Client: My target is the Terminase large subunit gp17-like C-terminal domain-containing protein from Mesorhizobium: MSRHVTFMTIDDAEHYSPQERAAIVAAYPAHEREARARGIPVLGSGRIFPVAEALIACEPFRLPRYWPRIGALDFGWDHPSAAVELAWDTEADVVYVSKACRASQQTPAMQTLTLKPWGDWLPFAWPRDGRRETLEGAGVALARQYAAHGLNMLTRHAQFPDGSVSVEAGLMEMLDRMQSGRFKVFSTLADWFEEFRLFHRKDGQVVKLRDDLMAATRYGVMMLREAVVDPAEFKAARRPVGQSDPLGAFR

My starting design is this 68-residue minibinder: MDFTLDDSDMLSNEELDRLSIEELEEARRRVARALGRNQRASRGYRDRLAQYNHRILLAKMRQWARER

Structure prediction before any mutation:
Amino acid sequence: MSRHVTFMTIDDAEHYSPQERAAIVAAYPAHEREARARGIPVLGSGRIFPVAEALIACEPFRLPRYWPRIGALDFGWDHPSAAVELAWDTEADVVYVSKACRASQQTPAMQTLTLKPWGDWLPFAWPRDGRRETLEGAGVALARQYAAHGLNMLTRHAQFPDGSVSVEAGLMEMLDRMQSGRFKVFSTLADWFEEFRLFHRKDGQVVKLRDDLMAATRYGVMMLREAVVDPAEFKAARRPVGQSDPLGAFR
Amino acid sequence: MDFTLDDSDMLSNEELDRLSIEELEEARRRVARALGRNQRASRGYRDRLAQYNHRILLAKMRQWARER
Repeated sequence: MSRHVTFMTIDDAEHYSPQERAAIVAAYPAHEREARARGIPVLGSGRIFPVAEALIACEPFRLPRYWPRIGALDFGWDHPSAAVELAWDTEADVVYVSKACRASQQTPAMQTLTLKPWGDWLPFAWPRDGRRETLEGAGVALARQYAAHGLNMLTRHAQFPDGSVSVEAGLMEMLDRMQSGRFKVFSTLADWFEEFRLFHRKDGQVVKLRDDLMAATRYGVMMLREAVVDPAEFKAARRPVGQSDPLGAFR
Repeated sequence: MDFTLDDSDMLSNEELDRLSIEELEEARRRVARALGRNQRASRGYRDRLAQYNHRILLAKMRQWARER
């Protein structure tokens, strides 16, 4: 009797506990499990974030105002699709996904109105090329449209500090944070978790079904350095001065 | 009293390339503690944290590629 074959390769499976592996296998449709049980190999397939939801889900709480925040958009060449808000606990280096929304068939003007309540001060990360487009600069044109309607778009597209736009590095940053407790998602964000469960490769390629929130999150993580603190934190506040710091001087 | 970010504590790119993952994580922790104690919103400290995070990630990716 051949063993049951999963969507995952053996390499993919080594990142999980036995309980987590069982949960991933159970998420596949029964007809796919049946084909794989006959020993037909499935190469290059499996979840992109093979992490139990319990490791990343957290109950919503009031975010400290002094944590910097950043928004992020994923948009196609015609229509925006998804937005998230991230908050960054910089001391612990934990990222919290605190807001998520998807919008179908909305113009940049309409989506800007939807997002303005998140705060005029909140900067938005955005992709150079859109979700899958090969033309460099398609995202620039869309970002200009959002900015013209008043959304606070960052002046540069999402990129790492070295200028890289690597999708693989972005996905690995997210995965590494998830596996080390440095990535949390408010448990009420149902659309985000729907995409998280479905976000996978088939035959080595990302399946582009309901992956818009995953991409938006990646852009926000890549641009965490551009996150800003809510200006209200600074209205009446004055910080004490004068403590020694072995990494720098305060005076 | 003025707050001043001292750029002389910033390692050069060549120095950062020579650090192990553990050394990068320790350097990051020092910057993160400084930010938490003295300046929660300092852009300079956030830039340093992002640089450390990215270098740690790249070092991990190289290590994973060698251990395939």

How does it sit?

Consultant: Every structure and binding effect here is computed rather than measured. The binder's third helix makes most of the interface, lying against target W88, R225, M172 and the F160 to D162 loop. Its second helix meets target T90, E91 and D93.

Client: Binder T4 has no steady contact, while R43 salt-bridges target E226. What would you anticipate from T4->I with R43->H?

Consultant: Essentially no change in predicted binding. The pose shifts and neither new residue holds a contact, so that bridge seems dispensable. The start remains the running best.

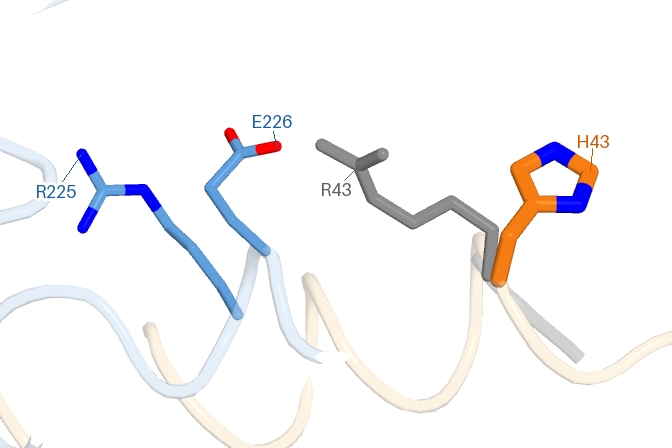
R43->H beside target R225 and E226, with the old side chain gray, the new one orange and target residues blue. Here and below, any dashes link polar atoms that lie close in one sampled model; the text counts only contacts that most of the models share.

Client: Binder A50 rests on target R225, and H54 lies on target F160, P161 and D162, hydrogen-bonding to the last. Assess whether A50->R with H54->F damages binding.

Consultant: It does; predicted binding suffers. The mutant has no reliable pose. An arginine beside target R225 might be repelled, but neither mutation is isolated.

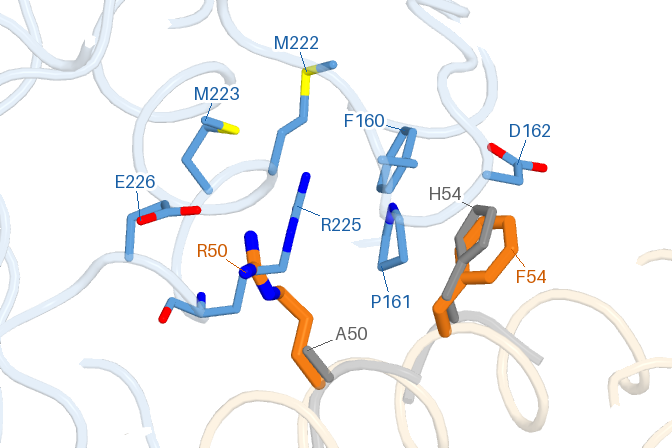
A50->R and H54->F laid onto the earlier pose, near target F160, P161, D162 and R225.

Client: If I introduce D6->T at a loop position with no steady contact, plus A50->L against target R225, does binding go down?

Consultant: Yes, it is predicted to drop, and the placement is uncertain. Leucine is uncharged, so crowding could explain both substitutions at position 50.

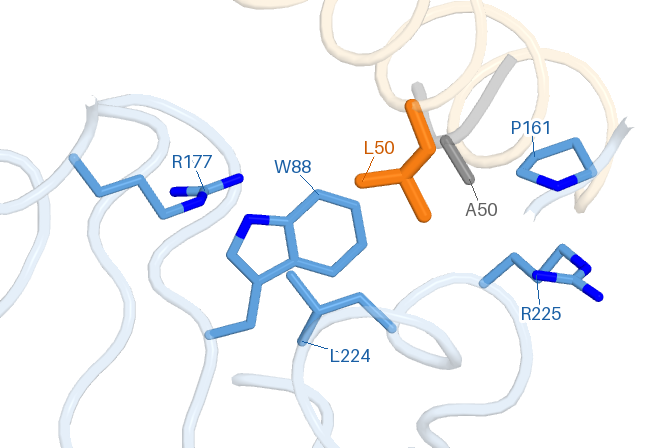
A50->L near target W88, P161, L224 and R225.

Client: What would you expect from A50->E, again facing target R225, with W64->F, where the tryptophan leans on target M172?

Consultant: A large predicted decline, with no dependable pose. Even a charge complementary to target R225 fares poorly. Position 50 may need to stay small, though each mutant carries a second mutation.

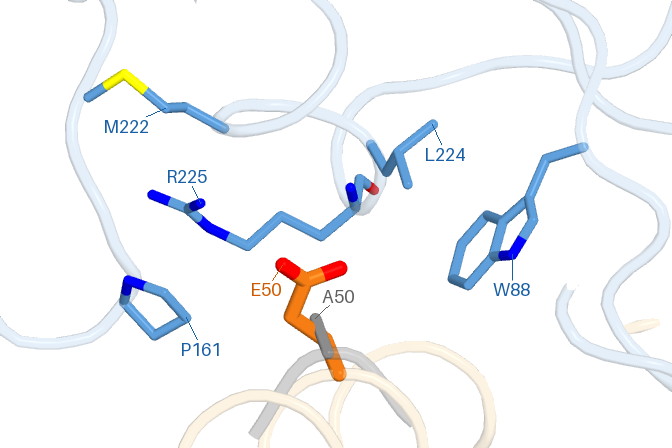
A50->E laid onto the earlier pose, near target W88, L224 and R225.

Client: Binder F3 has no steady partner. Does F3->W damage binding when paired with R43->L, which removes the bridge to target E226?

Consultant: It does; modelled binding weakens, and no convincing pose emerges. Histidine loses that bridge harmlessly, so the contacts don't explain this.

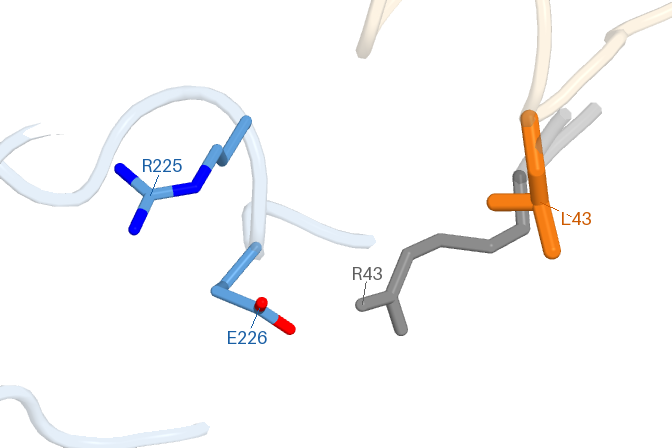
R43->L beside target R225 and E226.

Client: Binder L35 touches target T90, and M61 touches target M172. With L35->M and M61->F, does binding go down?

Consultant: Yes, predicted binding drops sharply. The pose is unresolved. A rigid ring may fit poorly where flexible methionine sits, but either mutation could be responsible.

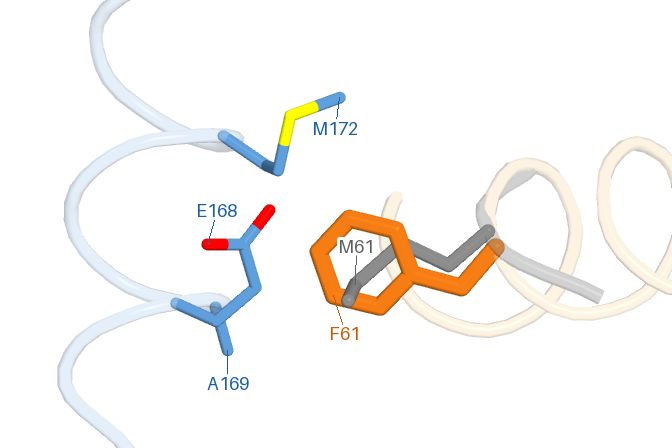
M61->F laid onto the earlier pose, near target E168, A169 and M172.

Client: Binder D9 lacks a steady contact, and H54 hydrogen-bonds to target D162. What do you anticipate from D9->N with H54->M?

Consultant: A decline in computed binding, without a trustworthy pose. Perhaps that target loop prefers a ring to a flexible chain, although D9->N may contribute.

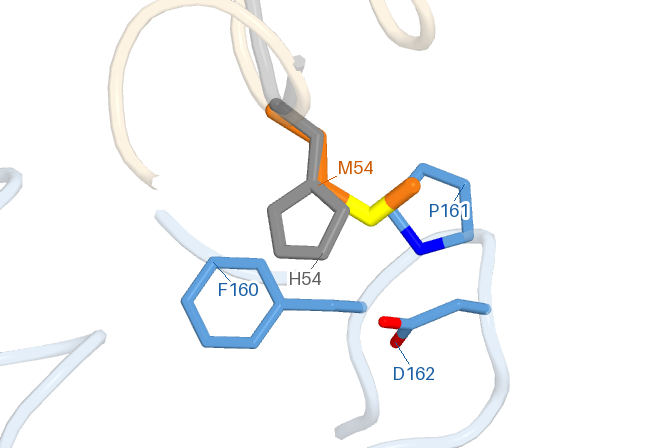
H54->M laid onto the earlier pose, near target F160, P161 and D162.

Client: Binder R40 sits against the like-charged target R239, and W64 against target M172. Assess whether R40->Y with W64->H hurts.

Consultant: It doesn't; predicted binding is stable. In a shifted pose, Y40 meets target E233 and F234, while H64 only grazes target I40 and P41. Binder R46 trades target P68 for R225, and binder R28 and L49 lose target T90. Gains and losses may cancel, and the start is still the running best.

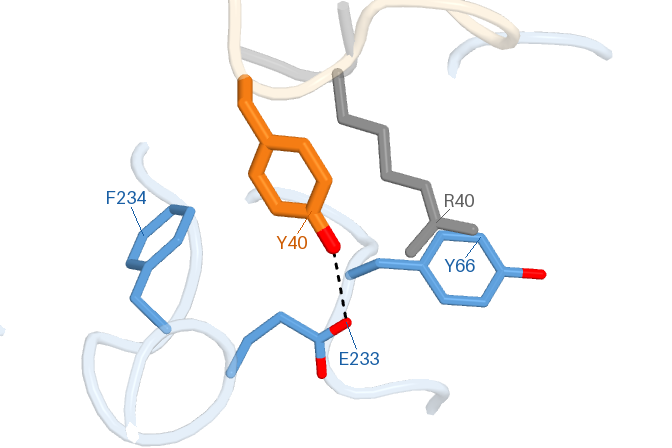
R40->Y near target Y66, E233 and F234, with the old binder laid onto the new pose.

Client: So if I introduce R40->F by target R239, with H54->F on the target's F160 to D162 loop, does binding go down?

Consultant: No, it is predicted to go up, and both mutations enter the running best. The pose shifts, and F40 settles on target E233, F234 and A237. F54 keeps the loop contacts without the hydrogen bond, and binder L57 gains target F160. Less repulsion and more nonpolar packing probably help, but neither mutation earns sole credit.

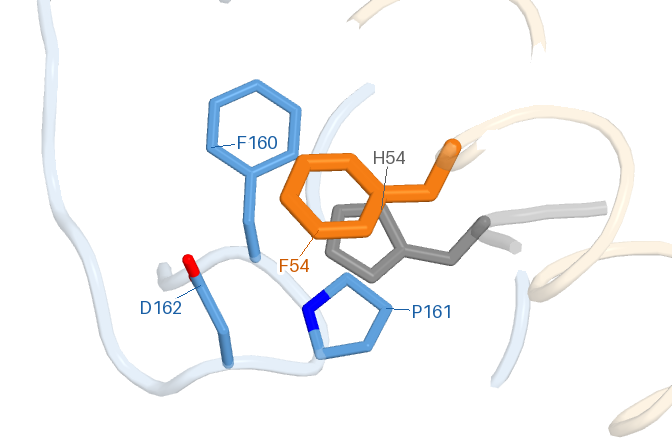
H54->F against target F160, P161 and D162.

Client: In that design, binder A32 touches target E91, and Q39 touches target Y66. What should A32->R with Q39->V do?

Consultant: Weaken predicted binding. R32 hydrogen-bonds to the target E91 backbone and V39 stays on target Y66, but the binder moves and its K60 stops packing against target D176. That movement may outweigh the new bond.

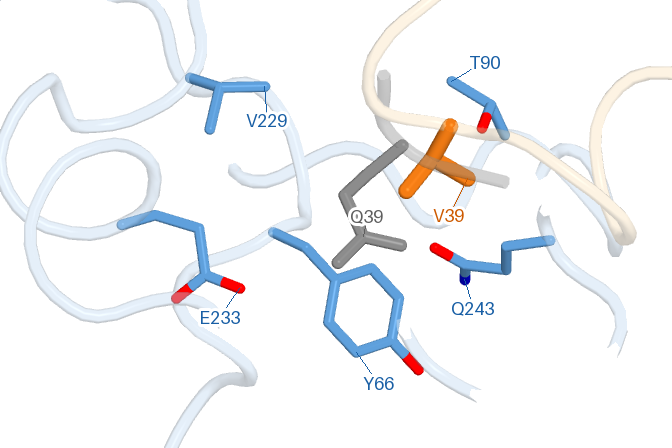
Q39->V near target Y66, T90 and V229.

Client: Binder G36 just brushes target E91, and N53 hydrogen-bonds to target D93. Is G36->R with N53->R damaging?

Consultant: It is; computed binding suffers. In an altered pose, R36 bonds to target Y66 and E91, and R53 salt-bridges target D93 and E173. However, R53 also nears the positive target R177, and binder A32 loses target E91. Repulsion and the cost of burying charge may exceed what the bridges return.

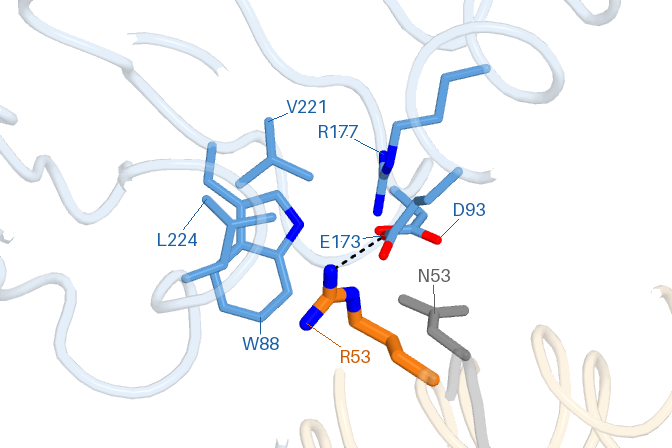
N53->R among target D93, E173, R177 and L224.

Client: Binder E25 has no steady contact. With E25->R plus N53->L, giving up the hydrogen bond to target D93, does binding fall?

Consultant: No, predicted binding rises greatly, making this mutant the running best. R25 salt-bridges target D176 and lies against target S180 and R182, despite the latter's like charge. L53 has no steady contact.

As the binder resettles, its R28 gains a bridge to target E173, also nearing target R177, and its R29 bonds to the target E91 backbone. Binder L49 leaves target W88 and T90, and binder A32 leaves target E91. Better charge pairing along the second helix is a plausible cause, and either mutation may enable it.

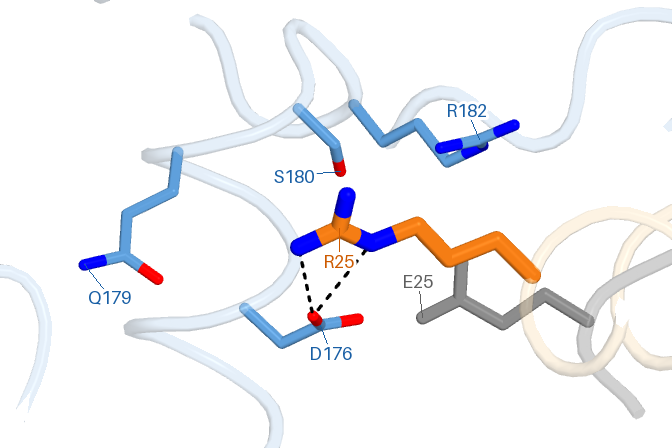
E25->R near target D176, S180 and R182, with the old binder laid onto the new pose.

Client: Now binder R37 bridges to target E91, and L57 nestles against target F160, A169 and E173. What do you anticipate from R37->I with L57->K?

Consultant: A large decline in modelled binding. I37 holds no contact, while K57 bonds to target Y28 and E173. The shifted binder gains contacts at target V228, V229 and R156, but its R25 loses target D176 and S180, and its R29 loses the backbone bond. Charging a nonpolar contact while removing a bridge probably unseats the second helix.

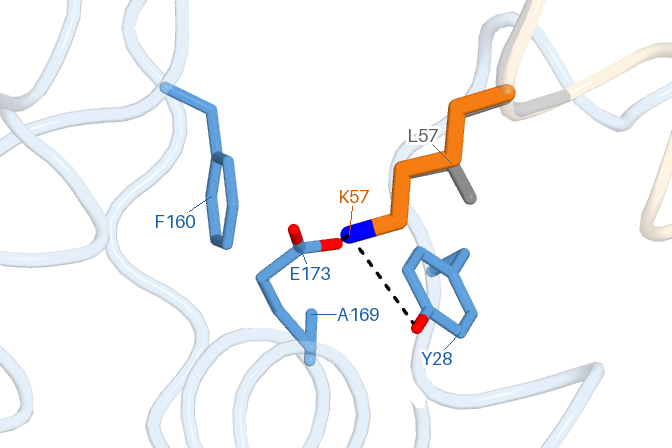
L57->K near target Y28, F160, A169 and E173, with the old binder laid onto the new pose.

Client: Binder A32 now tucks against target W88, T90 and D93, and R37 pairs with target E91. Assess whether A32->I with R37->K damages binding.

Consultant: It does; predicted binding suffers badly, leaving no credible pose. Both larger residues at position 32 accompany declines, suggesting limited room, though the shorter lysine may also reach target E91 poorly.

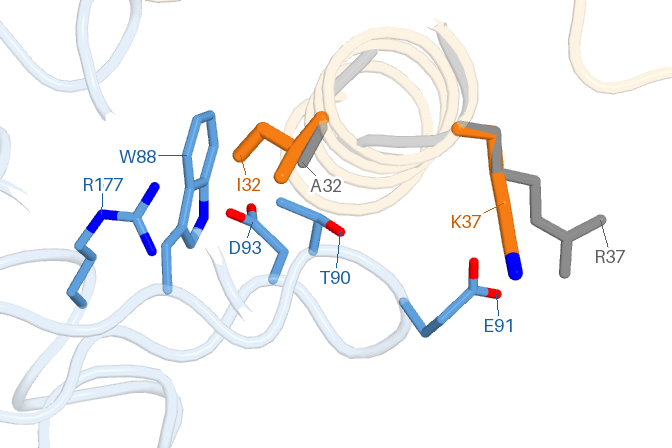
A32->I and R37->K laid onto the earlier pose, near target W88, T90, E91 and D93.

Client: Binder K60 bridges to target E173 and D176, and W64 covers target M172. If I introduce K60->Y and W64->Y, does binding go down?

Consultant: No, it is predicted to hold steady. The pose shifts, with Y60 against target D176 and Y64 on target M172, so packing may substitute for the bridges. Neither mutation is kept.

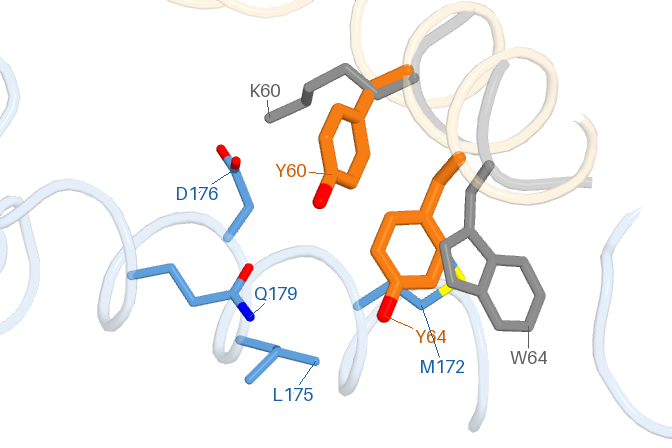
K60->Y and W64->Y near target M172 and D176, with the old binder laid onto the new pose.

Client: Binder E67 and R68 have no steady partners. What would you expect from E67->N with R68->Y?

Consultant: Essentially no predicted change. The pose moves, but neither replacement engages the target, which likely explains the indifference. The running best stands.

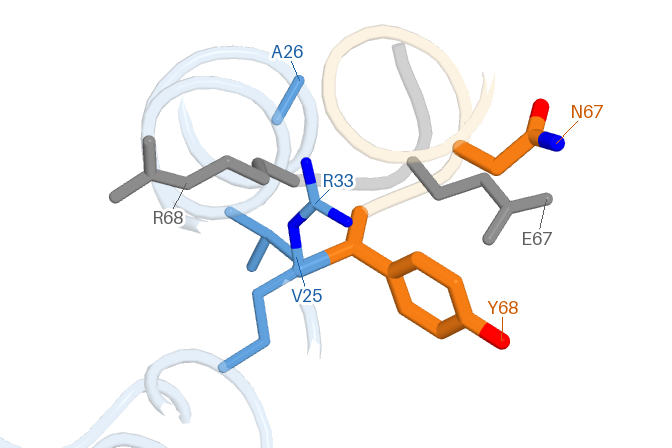
E67->N and R68->Y with target V25, A26 and R33, the old binder laid onto the new pose.

Client: Which design is best overall?

Consultant: The one carrying E25->R, R40->F, N53->L and H54->F, predicted to bind far better than the start through a confidently modelled interface: MDFTLDDSDMLSNEELDRLSIEELREARRRVARALGRNQFASRGYRDRLAQYLFRILLAKMRQWARER

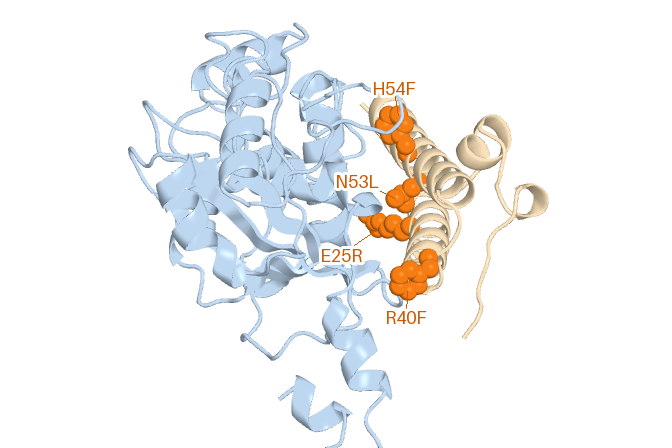
The final complex, with the target pale blue, the binder pale orange and side chains that differ from the start as orange spheres.

Client: What does this target want from a binder?

Consultant: The predictions favor arginines at binder positions 25, 28, 33 and 37, facing the target's acidic D176, E173, D93 and E91. They also favor nonpolar packing: binder F40 on target F234, binder F54 and L57 around target F160, and binder M61 and an aromatic residue at 64 on target M172. Leucine at 53 fares better than arginine, while position 60 appears to accept lysine or tyrosine.

They disfavor enlarging binder A32 or A50, placing a charge at 57, or putting a ring at 61. All mutations come in pairs, so these preferences are inferences. Avoid judging by new salt bridges alone, since a mutant can gain them and still lose predicted binding as the whole pose moves.